The target is a phage protein from Streptococcus equi.

Target sequence: MNKVFVVYNGSSYSRHMSTDGGEYVYSTDPTVLGQGFEIEGDGLNQTYRKLILNDDIEAIYSIRDTVLFEGREFDIVKSSDDNFDQPDSYVCIYTDDVDLLKEHQLWEDAEVMETQYGHLWYMSAKIPVEKVTILRRRKYIDI

Starting minibinder sequence: RRYPGFWFRQSGDDYVLVRDDDGTYALFDLDDGDPVLVPDDFDNEILRQILEIFEDEFDEFDR

The two are predicted to dock like this:
């Protein structure tokens, strides 16, 4: 996970950049409609949002996950889910170390993610979460 | 400022590593969301790697 959250009325909500510059809290729980949330978008997976006042924000925090794999820390560029609690949960690491990927059979499905100064970086093949350690950092942001 | 707790997951188990104000580390296993102190004899290479990472970040906060 690499997301920012707002604590509002004792609950945590996802924070997303709004194109209108307003501060919104987001939920996927339809019961929030009775709490002044409105429907955002149409479809099977409804999202609900509420415009809030900055003074009503109790806290802002970020969650950033990384992977400890083979004694090294890597950024996650793709994952199966946010909580890694499914039987088939996986991560894909971000690295330029081709030899590491080859050694662990992660190279043949690797994808080029970016070129940096003529230097290639890759998304690894899927790594089952039981083969790595997930490091989760929660950081509170001053308001 | 508050130091963040470091959460990590290893082999399906959740842990929180914290640093007290005196610089002492404590490791908690989250048993169904309830923190249970892990004894100091939890000695493995992964914990040492995690502690090295967290020391660098905690030292940044102490400056």
């Amino acid at each position: 996970m690499n997301k920012v959250f707002v604590v509002y009325n004792g609950s945590s909500y996802s924070r997303h950049m709004s194109t209108d510059g307003g501060e919104y809290v987001y939920s996927t729980d339809p019961t929030v409609l009775g709490q002044g949330f409105e429907i955002e978008g149409d479809g099977l997976n409804q999202t609900y949002r509420k415009l809030i006042l900055n003074d009503d924000i109790e806290a802002i925090y970020s969650i950033r996950d990384t992977v400890l794999f083979e004694g090294r820390e890597f950024d996650i560029v793709k994952s199966s889910d946010d909580n890694f609690d499914q039987p088939d949960s996986y991560v894909c690491i971000y690295t330029d170390d081709v030899d590491l990927l080859k050694e662990h059979q992660l190279w043949e499905d690797a994808e080029v993610m970016e070129t940096q100064y003529g230097h290639l970086w890759y998304m690894s093949a899927k790594i089952p979460v039981e083969k790595v350690t997930i490091l989760r950092r929660r950081k509170y942001i001053d308001i | 400022r508050r130091y963040p707790g470091f959460w990590f997951r290893q082999s399906g188990d959740d842990y929180v590593l914290v640093r007290d104000d005196d610089g002492t580390y404590a490791l908690f296993d989250l048993d169904d969301g309830d923190p249970v102190l892990v004894p100091d004899d939890f000695d493995n290479e992964i914990l040492r790697q995690i502690l090295e990472i967290f020391e660098d970040e905690f030292d940044e906060f102490d400056r």

All structures and outcomes here are computed predictions, untested by experiment.

## Step 1: Phe6 and Glu57

In the starting design, our first template, binder Phe6 and Glu57 both lie against target Arg137, and Glu57 forms a salt bridge with it. What does Phe6Lys + Glu57Tyr do?

Result: Predicted affinity falls, and the binder cannot be placed reliably. Adding a positive charge and removing a negative one beside an arginine is probably unfavorable, though neither substitution is tested alone.

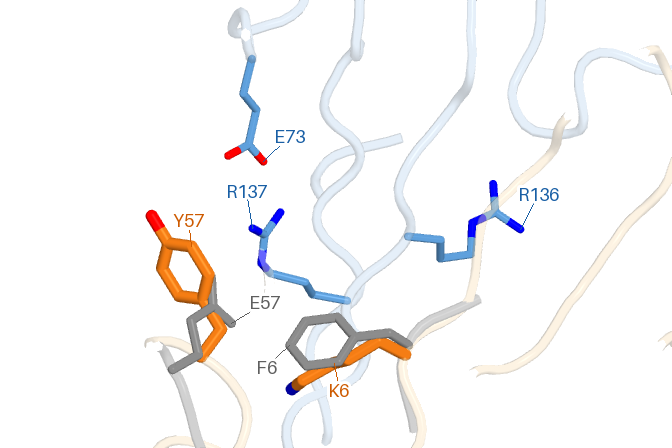
Phe6Lys + Glu57Tyr overlaid on the template's pose near target Glu73, Arg136 and Arg137, with old side chains gray, new ones orange and target residues blue. Here and below, any dashes link polar atoms that lie close in one sampled model; some don't hold up in repeat predictions, and the text doesn't count them.

## Step 2: Phe6

Binder Phe6 rests on target Arg137. Does the larger ring of Phe6Trp make a difference?

Result: Predicted affinity is about the same, so the template stays. Tryptophan keeps the contact, suggesting that either aromatic ring suits the arginine.

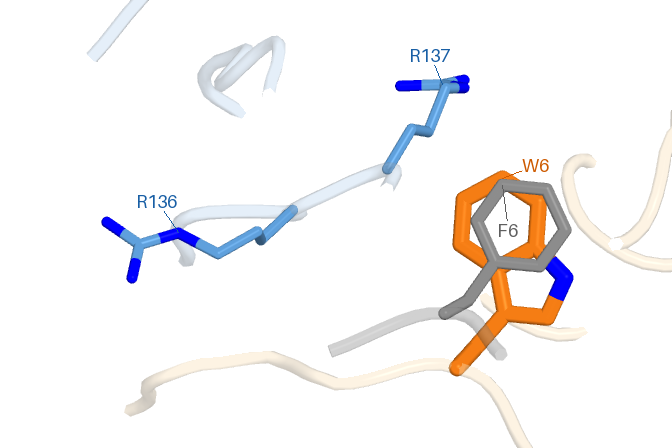
Phe6Trp beside target Arg136 and Arg137.

## Step 3: Gly5

Binder Gly5, in the first strand, has no consistent target contact. What follows from Gly5Glu?

Result: Predicted affinity rises sharply, and this becomes the template. Glu5 meets target Arg138 through a backbone hydrogen bond, packing and a salt bridge, and hydrogen-bonds to target Tyr140. Binder Arg2 and Pro4 also settle against target Tyr140 and Lys139, respectively. Replacing flexible glycine probably steadies and extends the pairing between binder and target strands.

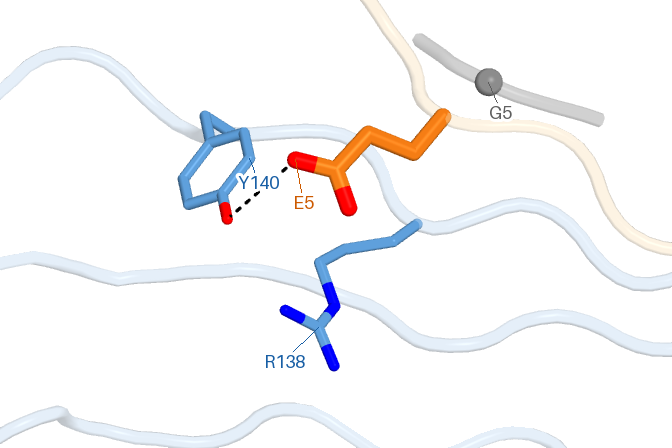
Gly5Glu with target Arg138 and Tyr140.

## Step 4: Glu57

On the binder's helix, Glu57 forms salt bridges with target Arg137 and Lys139 but sits near the target's negative Glu73. How does Glu57His fare?

Result: Predicted affinity is much lower, with no reliable binding arrangement. Losing the salt bridges probably outweighs any relief from repulsion.

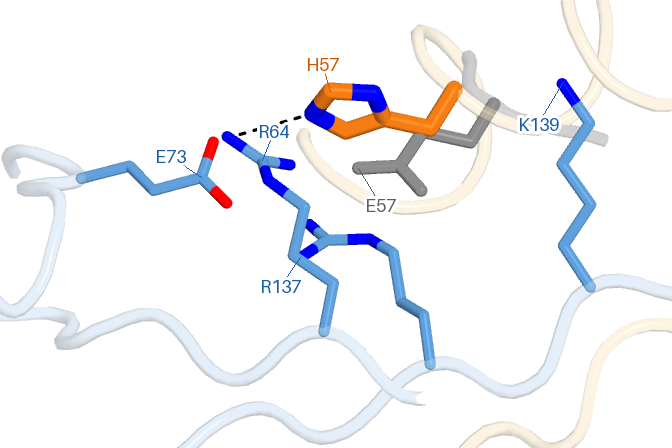
Glu57His among target Arg64, Glu73, Arg137 and Lys139.

## Step 5: Glu57 again

What if Glu57Ser replaces the same binder acid, which pairs with target Arg137 and Lys139, with a small polar residue?

Result: Predicted affinity falls. Serine hydrogen-bonds to Arg137 but cannot form salt bridges, again suggesting that charge matters here. Binder Glu5 also loses its bond to target Tyr140.

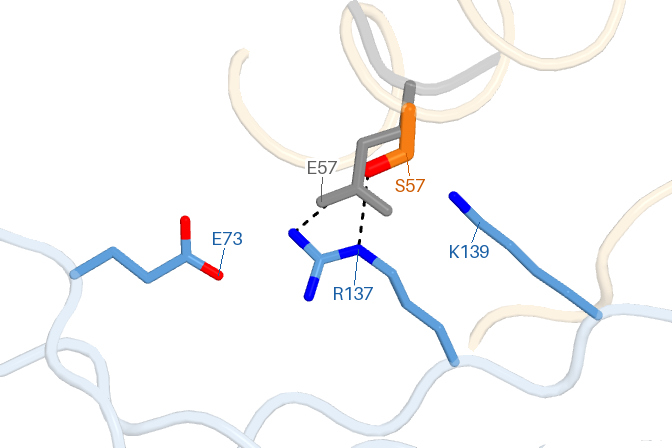
Glu57Ser with target Glu73, Arg137 and Lys139.

## Step 6: Trp7 and Phe8

Binder Trp7 pairs backbones with target Arg136 and touches both it and Arg138, while binder Phe8 contacts target Leu135. What does Trp7Phe + Phe8Val do?

Result: Predicted affinity is higher, and both substitutions enter the template. The smaller residues keep the Arg136 and Leu135 contacts. Binder Gln49 gains packing with target Leu68 and a hydrogen bond to the target's Gly71 backbone, although some other contacts disappear. Less bulk may let the helix settle differently, but neither substitution can be credited alone.

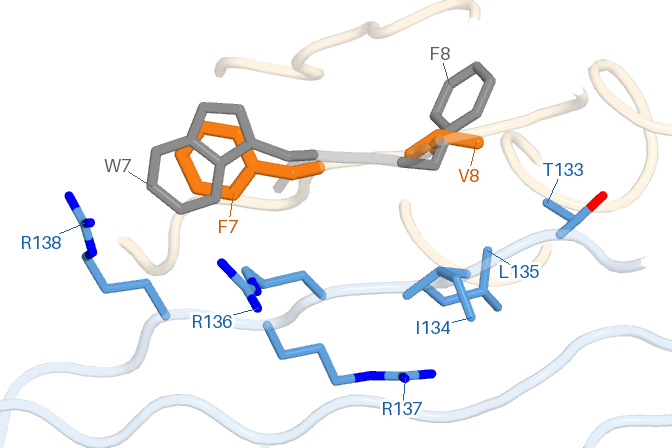
Trp7Phe + Phe8Val along target Thr133 to Arg138.

## Step 7: Tyr3 and Arg9

Binder Tyr3 grazes target Tyr140. Binder Arg9 hydrogen-bonds to the backbone of target Asn83 and Phe84 and pairs backbones with target Ile134. How does Tyr3Ile + Arg9Glu compare?

Result: The pair lowers predicted affinity. Ile3 remains peripheral, and Glu9 keeps the strand pairing but loses the bonds to the Asn83 loop. That loss may contribute, since glutamate's side chain cannot donate hydrogen bonds as arginine's does.

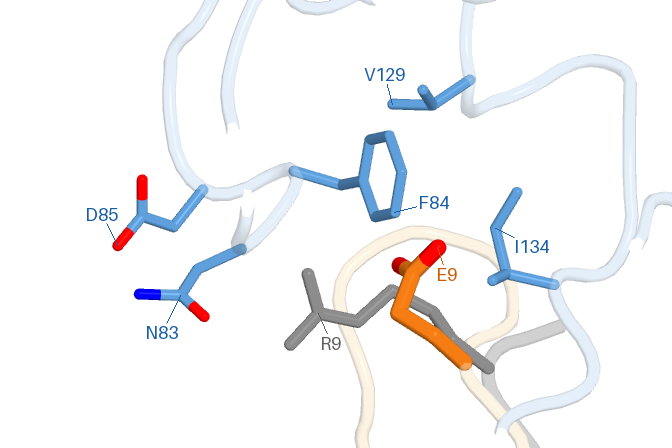
Arg9Glu near target Asn83, Phe84, Asp85 and Ile134.

## Step 8: Tyr3

Binder Tyr3, in a loop, only brushes target Tyr140. What happens with Tyr3Arg?

Result: Predicted affinity hardly moves, and the template keeps tyrosine. Arginine makes equally little contact, so this side chain probably contributes little.

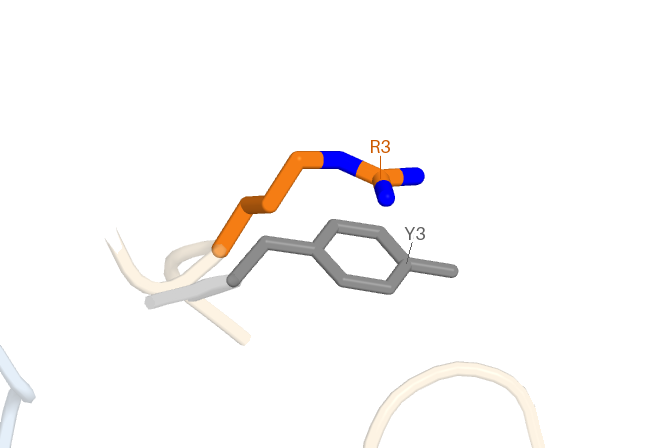
Tyr3Arg, with no target residue near enough to draw.

## Step 9: Phe6 again

The ring of binder Phe6 lies against target Arg137. What is the effect of Phe6Asn?

Result: Predicted affinity falls steeply. Asn6 scarcely reaches target Arg136 and Arg137, and binder Glu5 stops packing against target Arg138. Since tryptophan is tolerated, this position appears to need a broad aromatic face.

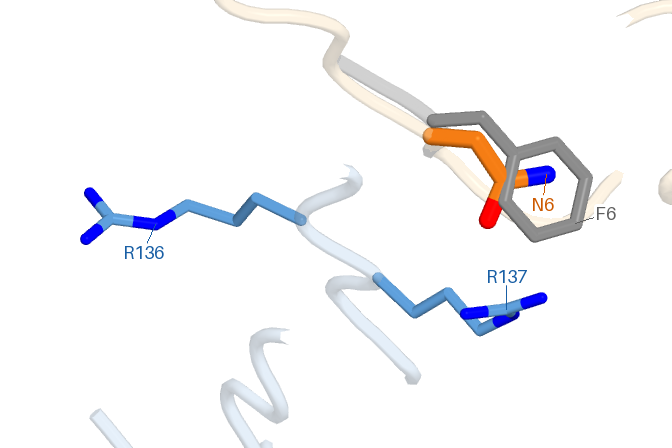
Phe6Asn beside target Arg136 and Arg137.

## Step 10: Gln10 and Ile50

Binder Gln10 contacts target Thr133, and Ile50 on the binder's helix sits against target Leu68 and Leu135. What does Gln10Ile + Ile50Met do?

Result: Predicted affinity is lower. Ile10 only skims Thr133, while Met50 keeps Leu135 but loses Leu68. Binder Gln49 loses its contacts too. The helix may fit less well, though either substitution could be responsible.

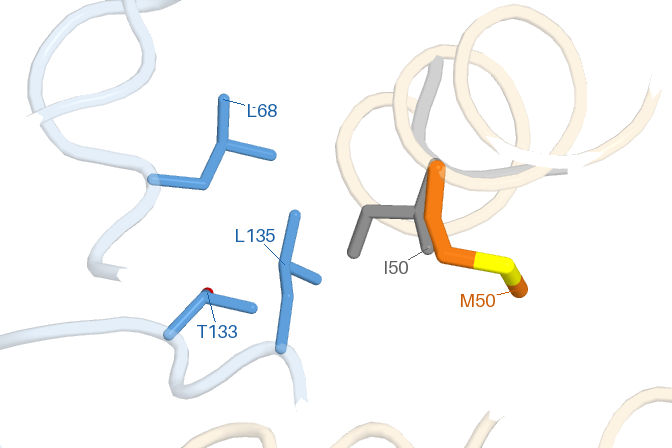
Ile50Met with target Leu68, Thr133 and Leu135.

## Step 11: Val8

Binder Val8 touches target Leu135. How does Val8Trp fare?

Result: Predicted affinity falls, even though tryptophan keeps Leu135 and adds target Thr133. The contacts do not explain this; the large ring may be awkward to accommodate.

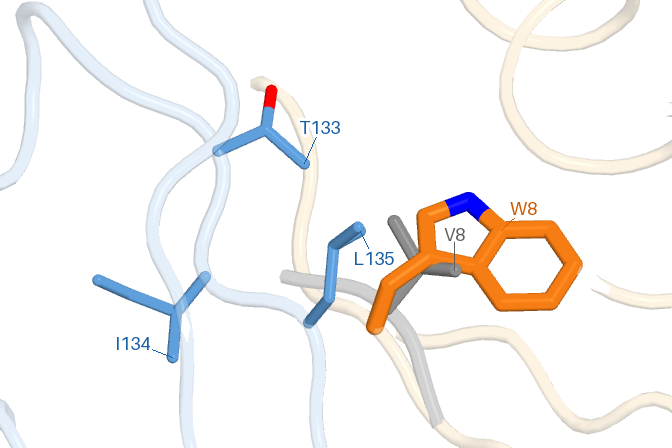
Val8Trp beside target Thr133, Ile134 and Leu135.

## Step 12: Arg2

Near the binder's amino terminus, Arg2 leans on target Tyr140. What follows from Arg2Tyr?

Result: There is a large fall in predicted affinity. Tyr2 finds no lasting contact, and binder Phe54 loses its packing with target Leu135 and Arg137. A long, positive side chain probably suits the tyrosine ring and nearby target Glu58 better.

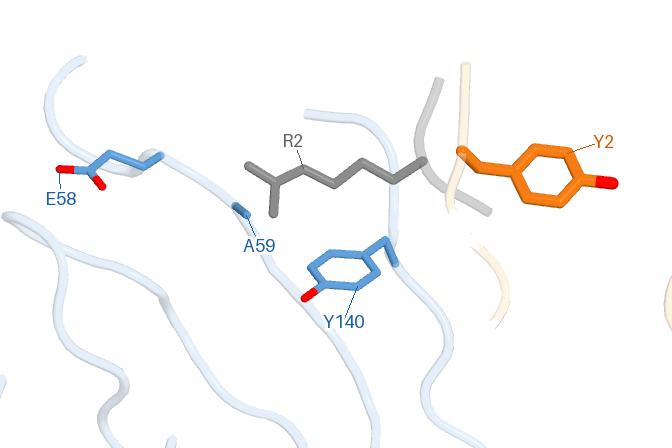
Arg2Tyr near target Glu58, Ala59 and Tyr140.

## Step 13: Arg9 and Phe54

Binder Arg9 hydrogen-bonds to target Asn83, Phe84 and Ile134, while binder Phe54 covers target Leu135 and Arg137. What does Arg9Tyr + Phe54Tyr do?

Result: Predicted affinity is far lower, and the binder's placement is uncertain. Losing arginine's hydrogen bonds or burying a new hydroxyl could each be costly, but the effects cannot be separated.

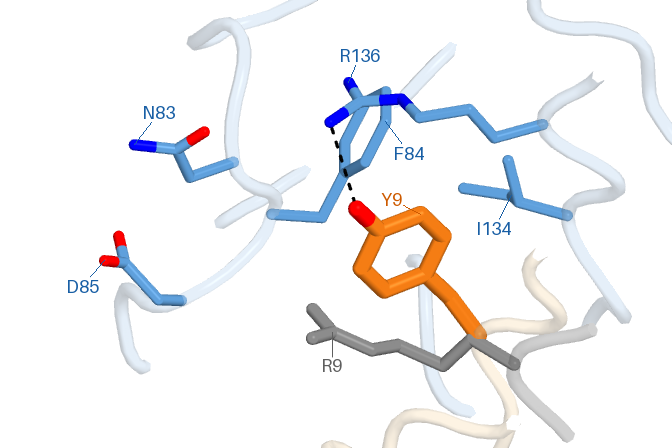
Arg9Tyr near target Asn83, Phe84, Asp85, Ile134 and Arg136.

## Step 14: Pro4

Binder Pro4 makes only glancing contact with target Arg138 and Lys139. How does Pro4Leu compare?

Result: Predicted affinity falls. Leu4 packs against Lys139 and binder Tyr3 pairs with target Tyr140, but binder Arg2, Gln49 and Ile50 lose contacts. Proline's rigidity may help position the loop.

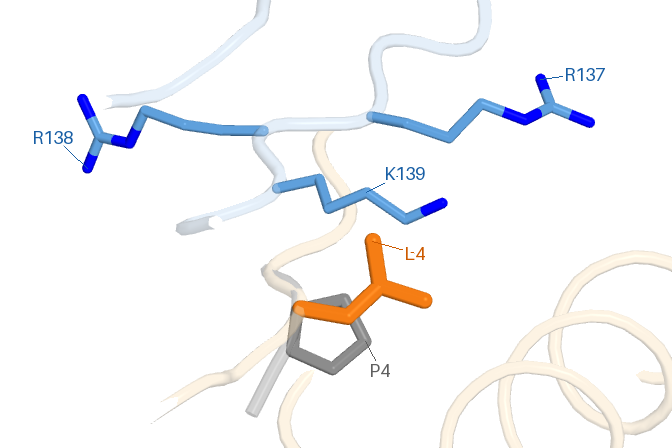
Pro4Leu with target Arg137, Arg138 and Lys139.

## Step 15: Pro4 and Glu5

Binder Pro4 brushes target Arg138 and Lys139, while binder Glu5 engages Arg138 through both backbone and side chain. What happens with Pro4Ala + Glu5Trp?

Result: Together they lower predicted affinity greatly. Ala4 has no stable contact, and Trp5 touches Arg138 without the backbone bond or salt bridge. Binder Arg2 and Phe54 also lose their packing. The strand pairing may be fraying, through either substitution or both.

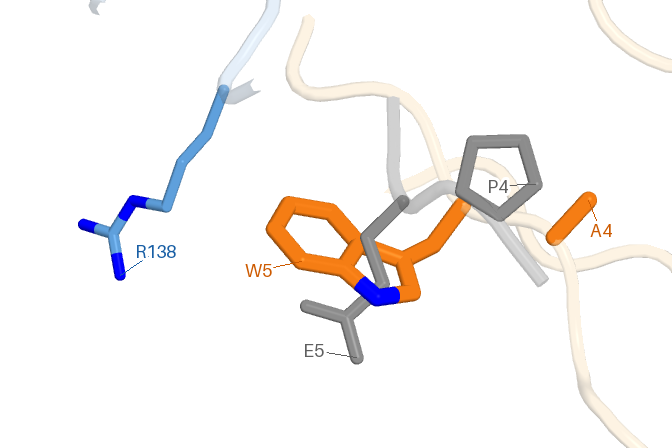
Pro4Ala + Glu5Trp near target Arg138, with the template overlaid on the new pose.

## Step 16: Tyr3 and Phe6

Binder Tyr3 skims target Tyr140, and binder Phe6 rests on target Arg137. What does Tyr3Ile + Phe6Pro do?

Result: Predicted affinity falls sharply, and no dependable pose emerges. Proline is the likelier cause, as it removes the aromatic ring and tends to disrupt strands, but it is not tested alone.

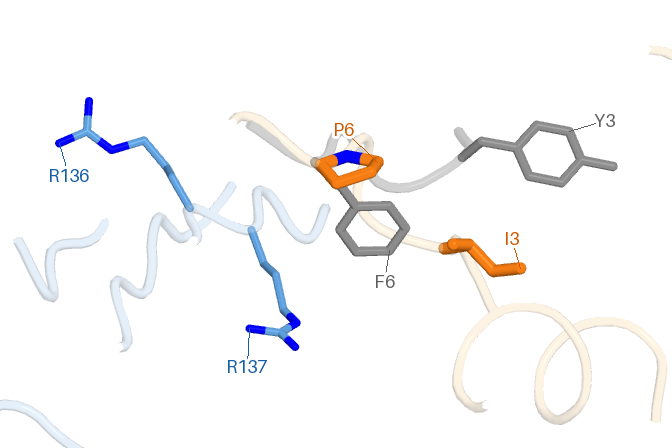
Tyr3Ile + Phe6Pro with target Arg136 and Arg137.

## Step 17: Glu5

Binder Glu5 has a backbone hydrogen bond, packing and a salt bridge with target Arg138. What is the effect of Glu5Ile?

Result: Predicted affinity rises, and Ile5 joins the template. The backbone bond and packing remain, so the salt bridge appears dispensable. Isoleucine branches close to the backbone and favors strands, which may stabilize the pairing.

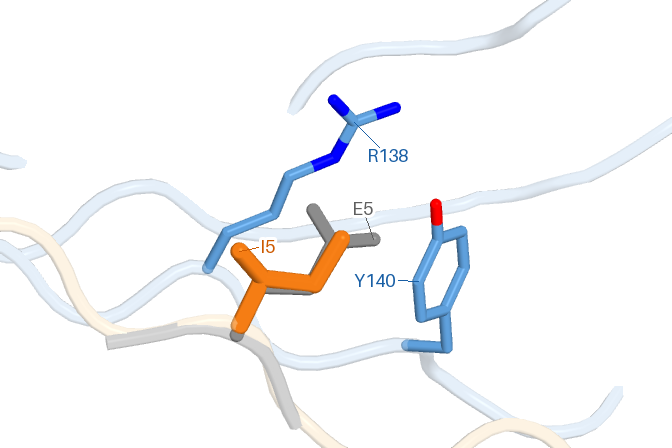
Glu5Ile with target Arg138 and Tyr140.

## Step 18: Ile50

Binder Ile50 sits against target Leu68 and Leu135. Does swapping it for its isomer, Ile50Leu, matter?

Result: Predicted affinity is lower. Leucine touches the same residues, so the contacts offer no explanation; side-chain shape may be the difference.

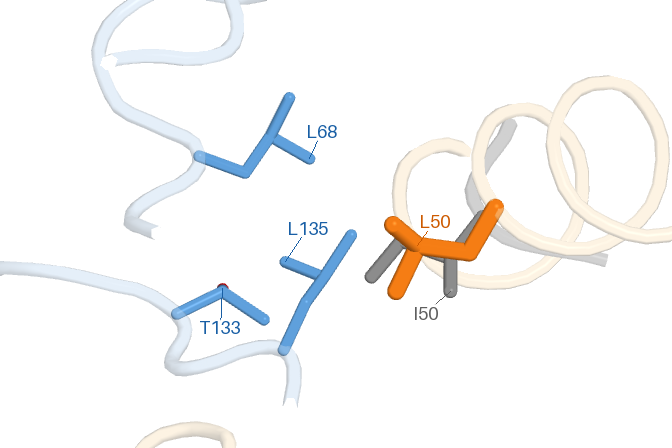
Ile50Leu with target Leu68, Thr133 and Leu135.

## Step 19: Arg2 again

Binder Arg2 lies against target Tyr140. How does Arg2Lys fare?

Result: Predicted affinity is essentially unchanged, and the template keeps arginine. Lysine preserves the contact, consistent with a preference for a long, positive side chain.

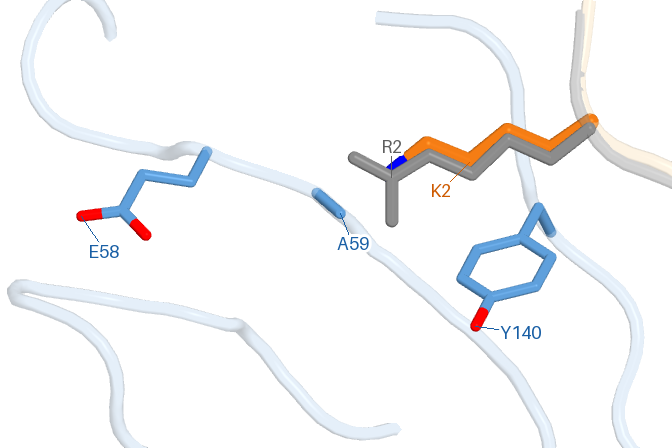
Arg2Lys near target Glu58, Ala59 and Tyr140.

## What the predictions favor

The best design is the template from step 17, carrying Gly5Ile + Trp7Phe + Phe8Val relative to the start. Its predicted affinity is much higher than the starting design's, and its interface is modelled with confidence.

Final sequence: RRYPIFFVRQSGDDYVLVRDDDGTYALFDLDDGDPVLVPDDFDNEILRQILEIFEDEFDEFDR

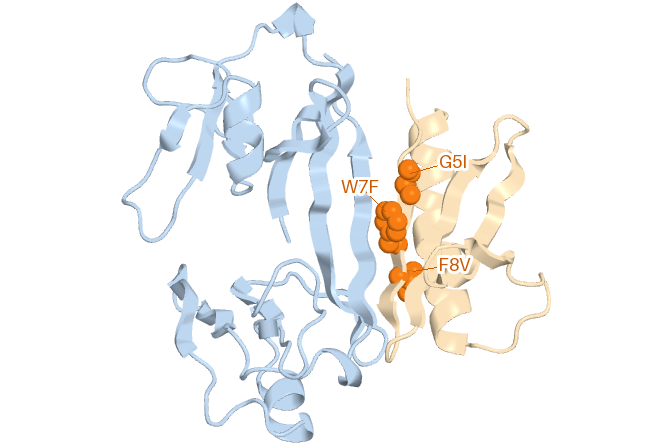
The final complex, with the target pale blue, the binder pale orange and side chains that differ from the start as orange spheres.

The predictions favor a binder strand whose positions 5, 7 and 9 pair backbones with target Arg138, Arg136 and Ile134. Along it, they favor isoleucine at 5, an aromatic ring at 6 against target Arg137, phenylalanine at 7 together with valine at 8, and probably arginine at 9 for the target's Asn83 loop. Ahead of the strand, binder position 2 suits arginine or lysine against target Tyr140, and position 4 suits proline.

On the binder's helix, the favored design places Gln49, Ile50 and Phe54 over the patch around target Leu68 and Leu135, with a negative charge at 57 for target Arg137 and Lys139.

The predictions argue against glycine at binder position 5, losing the ring at 6, tryptophan at 8, tyrosine at 2, leucine at 4 or 50, and removing the acid at 57.